# An antibody against YybR, side chain by side chain

How does an antibody grip a helical surface where tryptophans lie among acidic side chains? Flat rings invite nonpolar cover, while carboxylates resist burial unless they find polar partners. That is the problem posed by YybR, a putative helix-turn-helix transcriptional regulator from Bacteroidota.

Target: MKTEGLAAENKICPLEIAVNSISGKWKVPIVWQINEGKKRPSEFLKGIGKVDRRVLNKQLSEMIEDGILTKKSFNELPPRVEYSLTEIGEKLVEILWQLNDWGKLLIPEKE

Starting antibody Fv: VH: EVQLVESGGGLVQPGGSLRLSCAASEFLSSSQYMSWVRQAPGKGLEWVSVIAGESYIKYADSVKGRFTISRDSSKNTLYLQMNSLRAEDTAVYYCARILYGQGLAYWGQGTLVTVSS VL: DIQMTQPPSPLFASVGDRVTITCRASQSVYDDLAWYQQKPGKAPKLLIYKADTLESGVPSRFSGSGSETEFTLTISSLQPDDFATYYCQQYFNHPWTFGQGTKVEIK

The predicted pose of the binder on its target:
């Protein structure tokens, strides 16, 4: 919260926007799950482990608002919902592979 | 889950060119992580190249500048353009799909490339 | 480049034997280590990833252990279907590298 004063007034910072778009404990894991072919929230829950369904749904909604994901609802009983990457989301995955390579440099040495 | 089928192998003279194709049974998004791996007759496995998206591309040093990995998501196909071929490029070429944290999870059955006079 | 070293081939064994194959990395690959099985004329098949996680559909007689630089594939009771060549592979850093392979042959 105290970092709000660090942003320049009326200035757009694309890097800050990018970092914020993937902030959230589950957003990157969800993107990886979708990139591997999973589409349904129940699959994400199983793949990520113990995560609150409400937290999962909130982060899915945030990624839709940011244009990373799209949601498709099917007329079935019970209703089926599937998520997929948008074109912007596909570009994000490409960047995440680079970020993963960089993150390997940050792994602590075992003692 | 995904079936991968390579094609385009054959006999070619040194200095020649060949393009390998890998067809997938299901739609492959541009961001999915794909690889070529080769195996010379009677030898071990050697990683050749990977692609994810448009700009995440890596090559083994032995093929840099001669081979180009690419894909056409409209045809659901991965390619390997091989130029300036050498005898040591003789191998069975496999395409493979990488899953995060799991290495080379799915493999095609391979296509043979023979570089010989 | 990270070099992966396996024992010389062949490894002779009989049905029912406990078979162990070691793999040594020239520098730490943490847990980013996979094992593949390959039979003549066939593509490699993923057996184990993340050093110790069994791929779906792989018989439970296969197991993996180790971390950092030393890894082991174990077949608890060798079956006729297990005579094959086994490769370890690191996927920590590019270029990804494989061991030379260890062929398990009938004694």
């Amino acid at each position: 919260m105290k970092t709000e004063g660090l942003a320049a007034e009326n200035k757009i910072c694309p890097l800050e926007i990018a970092v914020n778009s993937i902030s959230g404990k589950w957003k990157v894991p969800i993107v990886w799950q979708i990139n591997e072919g999973k589409k349904r929230p129940s699959e994400f829950l199983k793949g990520i482990g113990k995560v609150d369904r409400r937290v999962l749904n909130k982060q899915l909604s945030e990624m839709i608002e940011d244009g990373i994901l799209t949601k498709k609802s099917f007329n079935e009983l019970p209703p089926r919902v599937e998520y997929s990457l948008t074109e912007i989301g596909e570009k994000l995955v490409e960047i995440l592979w680079q970020l993963n390579d960089w993150g390997k440099l940050l792994i602590p040495e075992k003692e | 889950e995904v079936q991968l089928v390579e094609s385009g192998g054959g006999l070619v003279q040194p200095g020649g060119s060949l393009r390998l194709s890998c067809a997938a049974s299901e739609f492959l998004s541009s961001s999915q992580y794909m690889s070529w791996v080769r195996q010379a007759p009677g030898k071990g496995l050697e990683w050749v190249s990977v692609i994810a998206g448009e700009s995440y591309i890596k090559y083994a040093d032995s093929v840099k500048g001669r081979f180009t990995i690419s894909r056409d998501s409209s045809k659901n196909t991965l390619y390997l353009q091989m130029n300036s071929l050498r005898a040591e490029d003789t191998a069975v070429y496999y395409c493979a799909r990488i899953l995060y944290g799991q290495g080379l999870a799915y493999w095609g059955q391979g296509t043979l490339v023979t570089v010989s006079s | 480049d990270i070099q992966m070293t396996q024992p010389p081939s062949p490894l002779f064994a009989s049905v029912g034997d406990r078979v162990t194959i070691t793999c040594r990395a020239s520098q730490s690959v943490y847990d980013d280590l996979a094992w593949y099985q390959q039979k003549p004329g066939k593509a490699p098949k993923l057996l184990i990833y993340k050093a110790d996680t069994l791929e779906s559909g792989v018989p439970s007689r296969f197991s993996g252990s180790g971390s950092e630089t030393e890894f082991t594939l174990t077949i608890s009771s060798l079956q006729p279907d297990d005579f094959a060549t086994y490769y370890c592979q690191q996927y920590f850093n590019h270029p990804w590298t494989f061991g030379q392979g260890t062929k398990v042959e009938i004694k």

Every complex here is a computer model, and every binding outcome is a prediction drawn from it. Numbering is sequential along each chain; residues marked heavy or light are the antibody's, and all others are the target's. Each mutant is compared with the template, the best design so far.

## The heavy loops and the light-chain rim

Problem: What happens with heavy G53D, Y56D and Y100L plus light Y30F? Heavy G53 grazes target E94. Heavy Y56 lies against W97, Q98 and D101, hydrogen-bonding to D101. Heavy Y100 covers W32, W97 and N100 and bonds to E36 and N100. Light Y30 rests on I107.

Solution: The mutant scores far below the template and has no reliable pose. Plausibly, two new carboxylates repel an acidic surface just as two rings leave W97, though no change is tested alone.

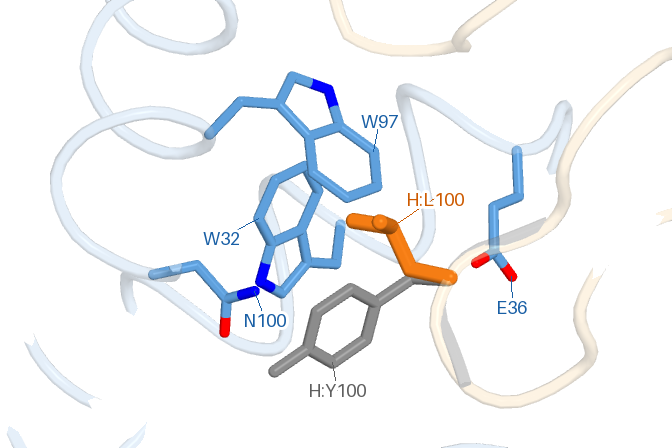
Heavy Y100L overlaid on the template's pose near target W32, E36, W97 and N100, with the old side chain gray, the new one orange and the target blue. Only one of the repeated predictions is pictured each time, with dashes for its possible hydrogen bonds; the text counts only contacts that most of the models share.

Problem: Light F92, in CDR-L3, packs against target K104 and I107, and its backbone bonds to K104. What does light F92W do?

Solution: The score stays about level. Tryptophan makes the same contacts, suggesting that either ring suffices.

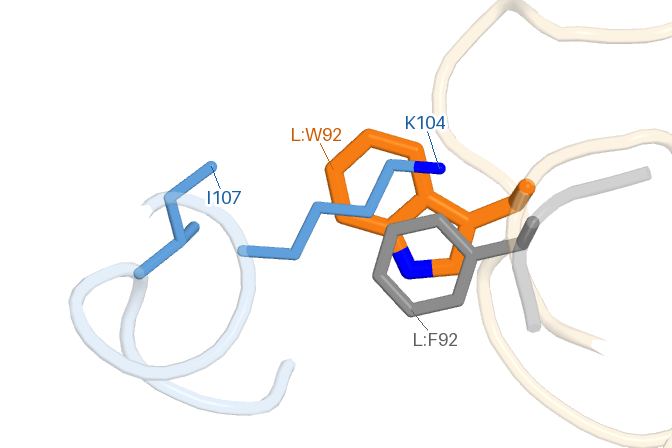
Light F92W beside target K104 and I107.

Problem: How do heavy S29T, S31Y, G53Q and L99N fare together? In CDR-H1, both serines bond to target E90; heavy S31 also bonds to N35 and nestles against E90 and V93. Heavy G53 brushes E94, and heavy L99 leans on E36.

Solution: By the model, binding is far less likely, and no dependable pose emerges. Tyrosine may overfill the serine's niche, but the other changes could contribute.

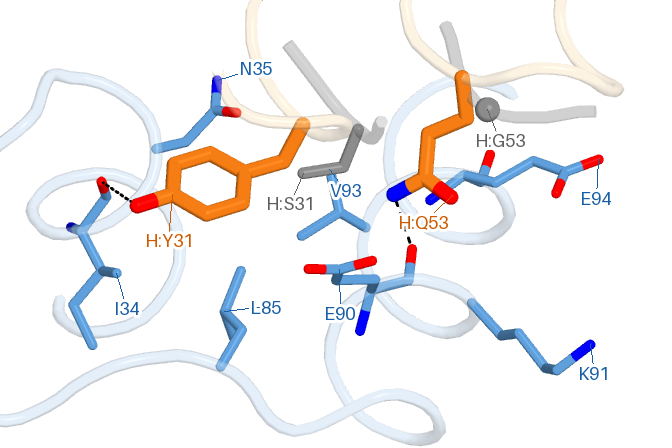
Heavy S31Y and G53Q near target N35, E90, V93 and E94.

## Around target W97

Problem: Heavy Y33, in CDR-H1, packs against target W97. What follows from heavy Y33R?

Solution: It scores above the template and replaces it. Arginine still meets W97. Elsewhere, heavy K58 gains a salt bridge to D101, the heavy S31 backbone bonds to W97, and light Y30 bonds to the P108 backbone, while heavy Y100 stops packing on N100. Removing the bulky ring may let the antibody settle differently.

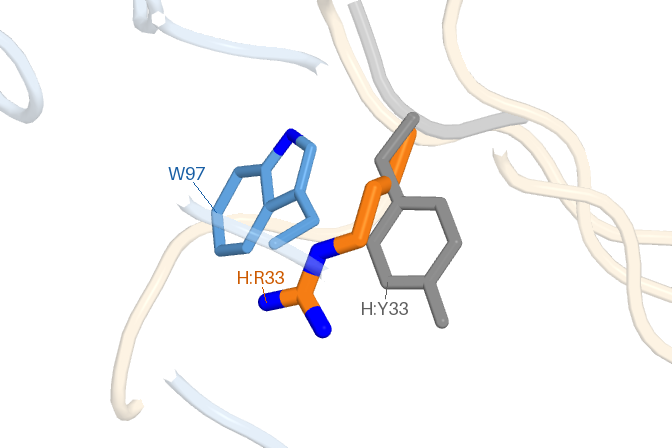
Heavy Y33R beside target W97.

Problem: What about heavy R33A and A52V with light Y30R? Heavy R33 contacts target W97, heavy A52 in CDR-H2 skims E94 and W97, and light Y30 touches I107 and bonds to P108.

Solution: The combination is expected to help and becomes the template. Heavy A33 still reaches W97, heavy V52 packs against E94 and W97, and light R30 keeps only I107. Heavy I98 now meets W97, heavy S55 bonds to Q98, and heavy Y100 regains its packing on N100, although two backbone bonds disappear. Arginine thus seems dispensable at heavy 33; compact nonpolar groups may fit better around W97.

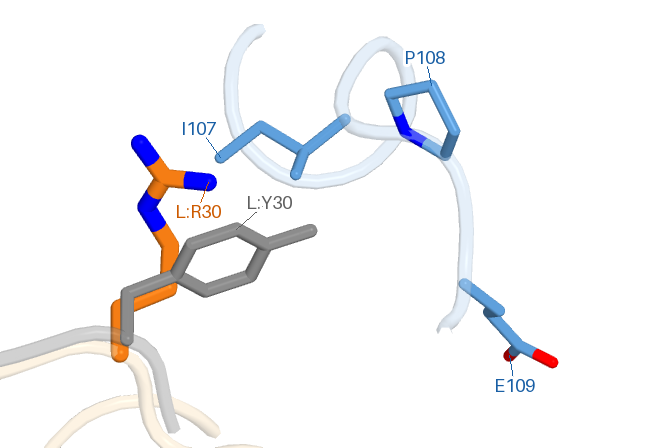
Light Y30R near target I107, P108 and E109.

Problem: Heavy V52 sits against target E94 and W97. What is the effect of heavy V52H?

Solution: Binding becomes less likely in the model. Histidine keeps W97 but loses E94, and bonds from heavy S31 to N35 and heavy S55 to Q98 vanish. A polar ring probably fits this space less neatly than valine.

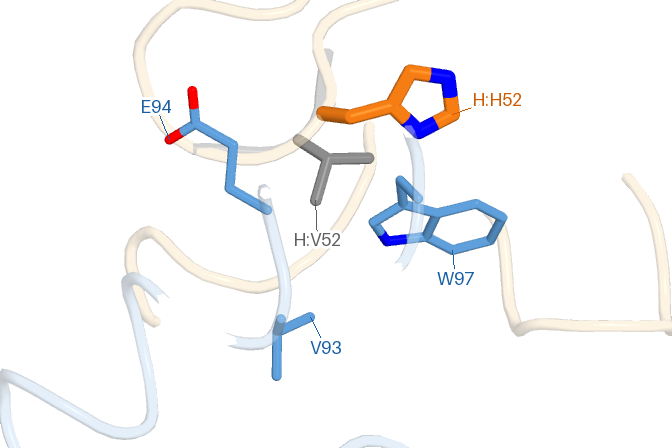
Heavy V52H near target V93, E94 and W97.

## CDR-H3 and its neighbours

Problem: Where do heavy S29N, Y56L, R97E and Y100S lead? Heavy S29 now only grazes target E90, and heavy R97 bonds to the N35 backbone. Heavy Y56 and Y100 both cover W97, bonding to D101 and N100 respectively.

Solution: This mutant falls far below the template, without a trustworthy pose. Losing both rings and reversing a charge near an acidic surface are likely causes.

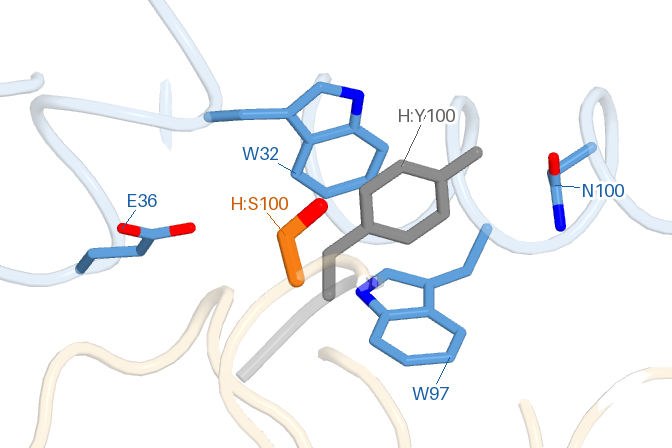
Heavy Y100S overlaid on the template's pose, with target W32, E36, W97 and N100.

Problem: Heavy G53 skims target E94, heavy R97 holds the N35 backbone, and heavy L99 packs on E36. What comes of heavy G53Y, R97N and L99R?

Solution: Together they are expected to hurt. Heavy Y53 spreads over E90, K91 and E94, but heavy N97 finds no stable partner and heavy R99 hardly reaches E36. Heavy I98 also leaves W97, and heavy S55 releases Q98. The new packing apparently cannot repay these losses.

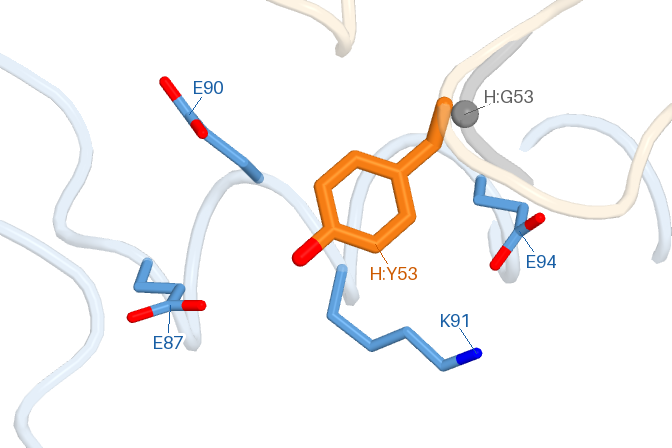
Heavy G53Y near target E87, E90, K91 and E94.

Problem: Light F92 still contacts target K104 and I107. How does light F92W behave on this template?

Solution: Again the score hardly moves, and the ring's contacts are unchanged. Light R30 trades I107 for a bond to the P108 backbone, and light E68 pairs with K110, with no evident net benefit.

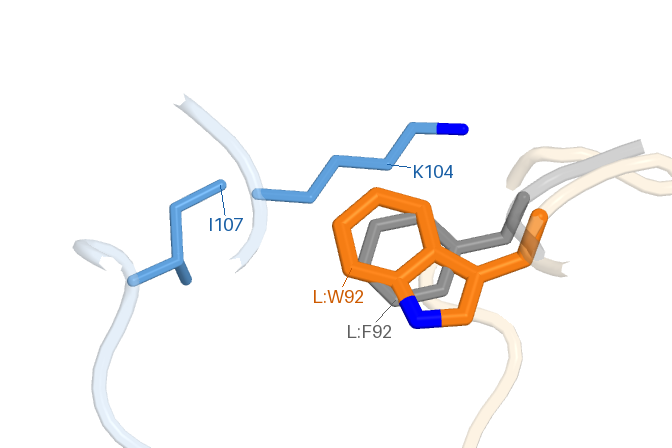
Light F92W with target K104 and I107.

Problem: What do heavy S31G, A33Y and Y100E do? Heavy S31 bonds to target N35 and packs on E90 and V93, heavy A33 touches W97, and heavy Y100 spans W32, W97 and N100.

Solution: The model makes binding far less likely. Heavy G31 keeps only a backbone bond to N35, and heavy Y33 meets W97 while heavy I98 loses it. Heavy E100 still touches both tryptophans and bonds to E36 through its backbone, but brings its charge close to that glutamate. Repulsion, crowding and the missing serine may all matter.

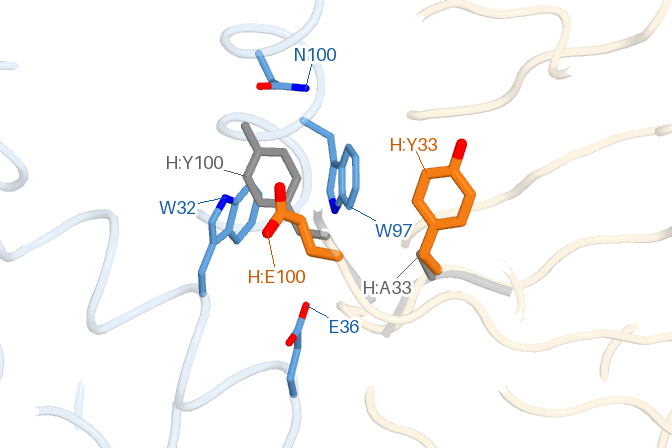
Heavy Y100E and A33Y with target W32, E36, W97 and N100.

Problem: How does the model judge heavy S55T, I98V and Y100F with light F92W? Heavy S55 bonds to target E94 and Q98, heavy I98 touches W97, and heavy Y100 covers both tryptophans and bonds to N100. Light F92 lies on K104 and I107.

Solution: The mutant scores above the template, and all four changes carry forward. Their contacts persist, except that heavy F100 cannot bond to N100, suggesting that the ring matters more than its hydroxyl. Light E68 pairs with K110, while light R30 loosens from I107. The contacts do not clearly explain the gain; the light change alone was neutral.

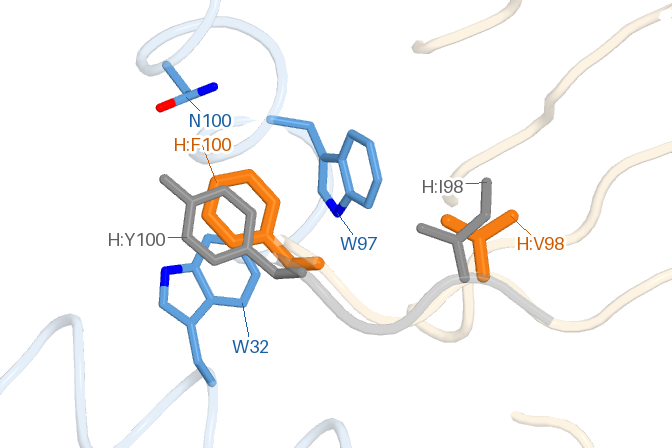
Heavy Y100F and I98V beside target W32, W97 and N100.

## The edges and the core

Problem: Light R30 grazes target I107 and P108, while heavy L104 and light E55 have no lasting target contact. What results from heavy L104F with light R30Y and E55Q?

Solution: Little difference is expected, so the template stays. Light Y30 packs on I107 and K110, the other two remain unengaged, and heavy S31 loses its backbone bond to E90. This rim seems tolerant.

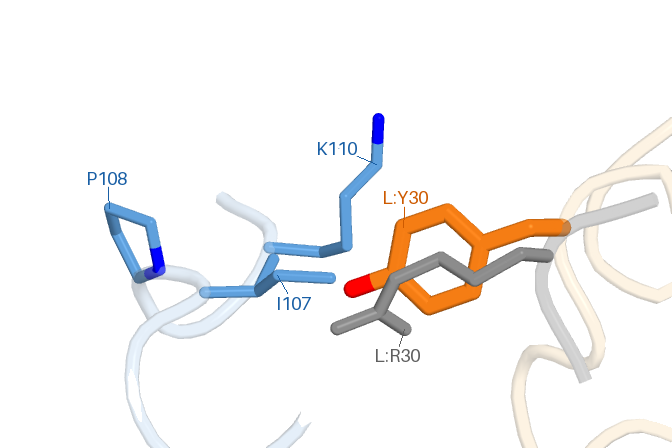
Light R30Y near target I107, P108 and K110.

Problem: What of heavy S31H, V52I and V98P? Heavy S31 bonds to target N35 and E90 through both backbone and side chain. Both valines pack on W97, and heavy V52 also meets E94.

Solution: These are expected to hurt badly. Heavy H31 shifts to E90, K91 and E94, with heavy Q32 taking over bonds to N35 and E90. Heavy I52 keeps valine's contacts, but heavy P98 scarcely touches W97. Heavy Y56 leaves W97, and CDR-H2 loses backbone bonds to E94. Histidine's bulk or proline's rigidity may displace the loops.

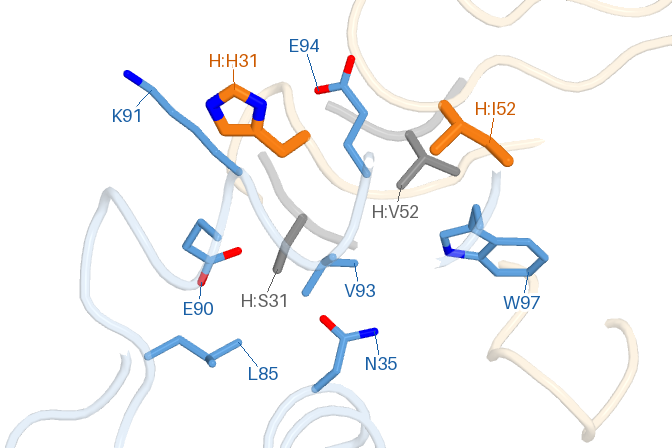
Heavy S31H and V52I near target N35, E90, K91, E94 and W97.

Problem: Heavy Y56 and F100 cover target W97, heavy R97 bonds to the N35 backbone, and light Y91 brushes K104. How do heavy Y56A, R97K and F100N with light Y91S compare?

Solution: They score far below the template. Heavy N100 bonds to W32, N35 and E36, and the light S91 backbone bonds to K104. Yet heavy A56 retains only Q98, heavy K97 has no steady partner, and heavy S31 loses its bonds to E90. New hydrogen bonds seem poor compensation for taking both rings off W97.

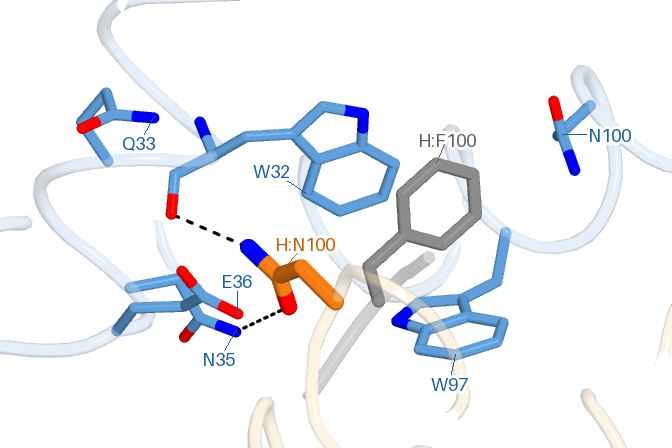
Heavy F100N near target W32, N35, E36 and W97.

Problem: Heavy S29 hydrogen-bonds to target E90. What does heavy S29H bring?

Solution: Predicted binding is about the same, and the template stands. Histidine keeps the bond and adds packing on E90, perhaps offset by heavy S31 losing its backbone bond there.

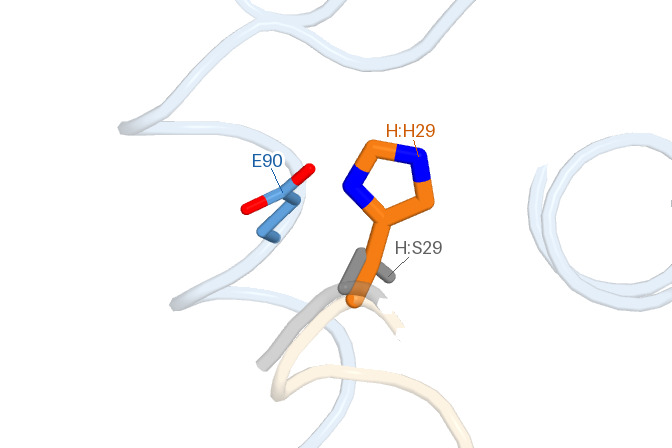
Heavy S29H beside target E90.

## What the target asks for

The best design carries heavy Y33A, A52V, S55T, I98V and Y100F with light Y30R and F92W. It scores far above the start, with a confidently modelled interface.

Final design: VH: EVQLVESGGGLVQPGGSLRLSCAASEFLSSSQAMSWVRQAPGKGLEWVSVIVGETYIKYADSVKGRFTISRDSSKNTLYLQMNSLRAEDTAVYYCARVLFGQGLAYWGQGTLVTVSS VL: DIQMTQPPSPLFASVGDRVTITCRASQSVRDDLAWYQQKPGKAPKLLIYKADTLESGVPSRFSGSGSETEFTLTISSLQPDDFATYYCQQYWNHPWTFGQGTKVEIK

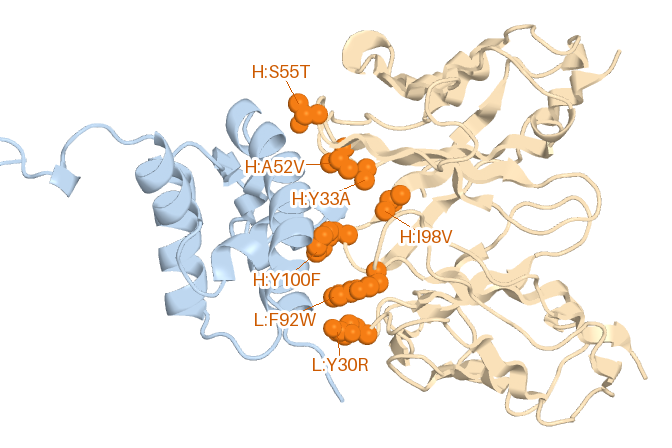
The final complex, with the target pale blue, the antibody pale orange and side chains that differ from the start as orange spheres.

The predictions favor surrounding target W97 with aromatic rings at heavy 56 and 100 and compact nonpolar side chains at heavy 33, 52 and 98. They favor small hydroxyl residues at heavy 31, facing N35 and E90, and heavy 55, facing E94 and Q98. They also favor keeping heavy R97 on the N35 backbone and heavy L99 against E36. The edges look permissive: heavy 29 accepts serine or histidine, light 30 arginine or tyrosine, and light 92 phenylalanine or tryptophan.

The predictions discourage histidine at heavy 52. Less certainly, since these changes come only in groups, they discourage stripping the rings from W97, placing acids against the target's acids, replacing heavy S31, enlarging heavy G53 and putting proline at heavy 98.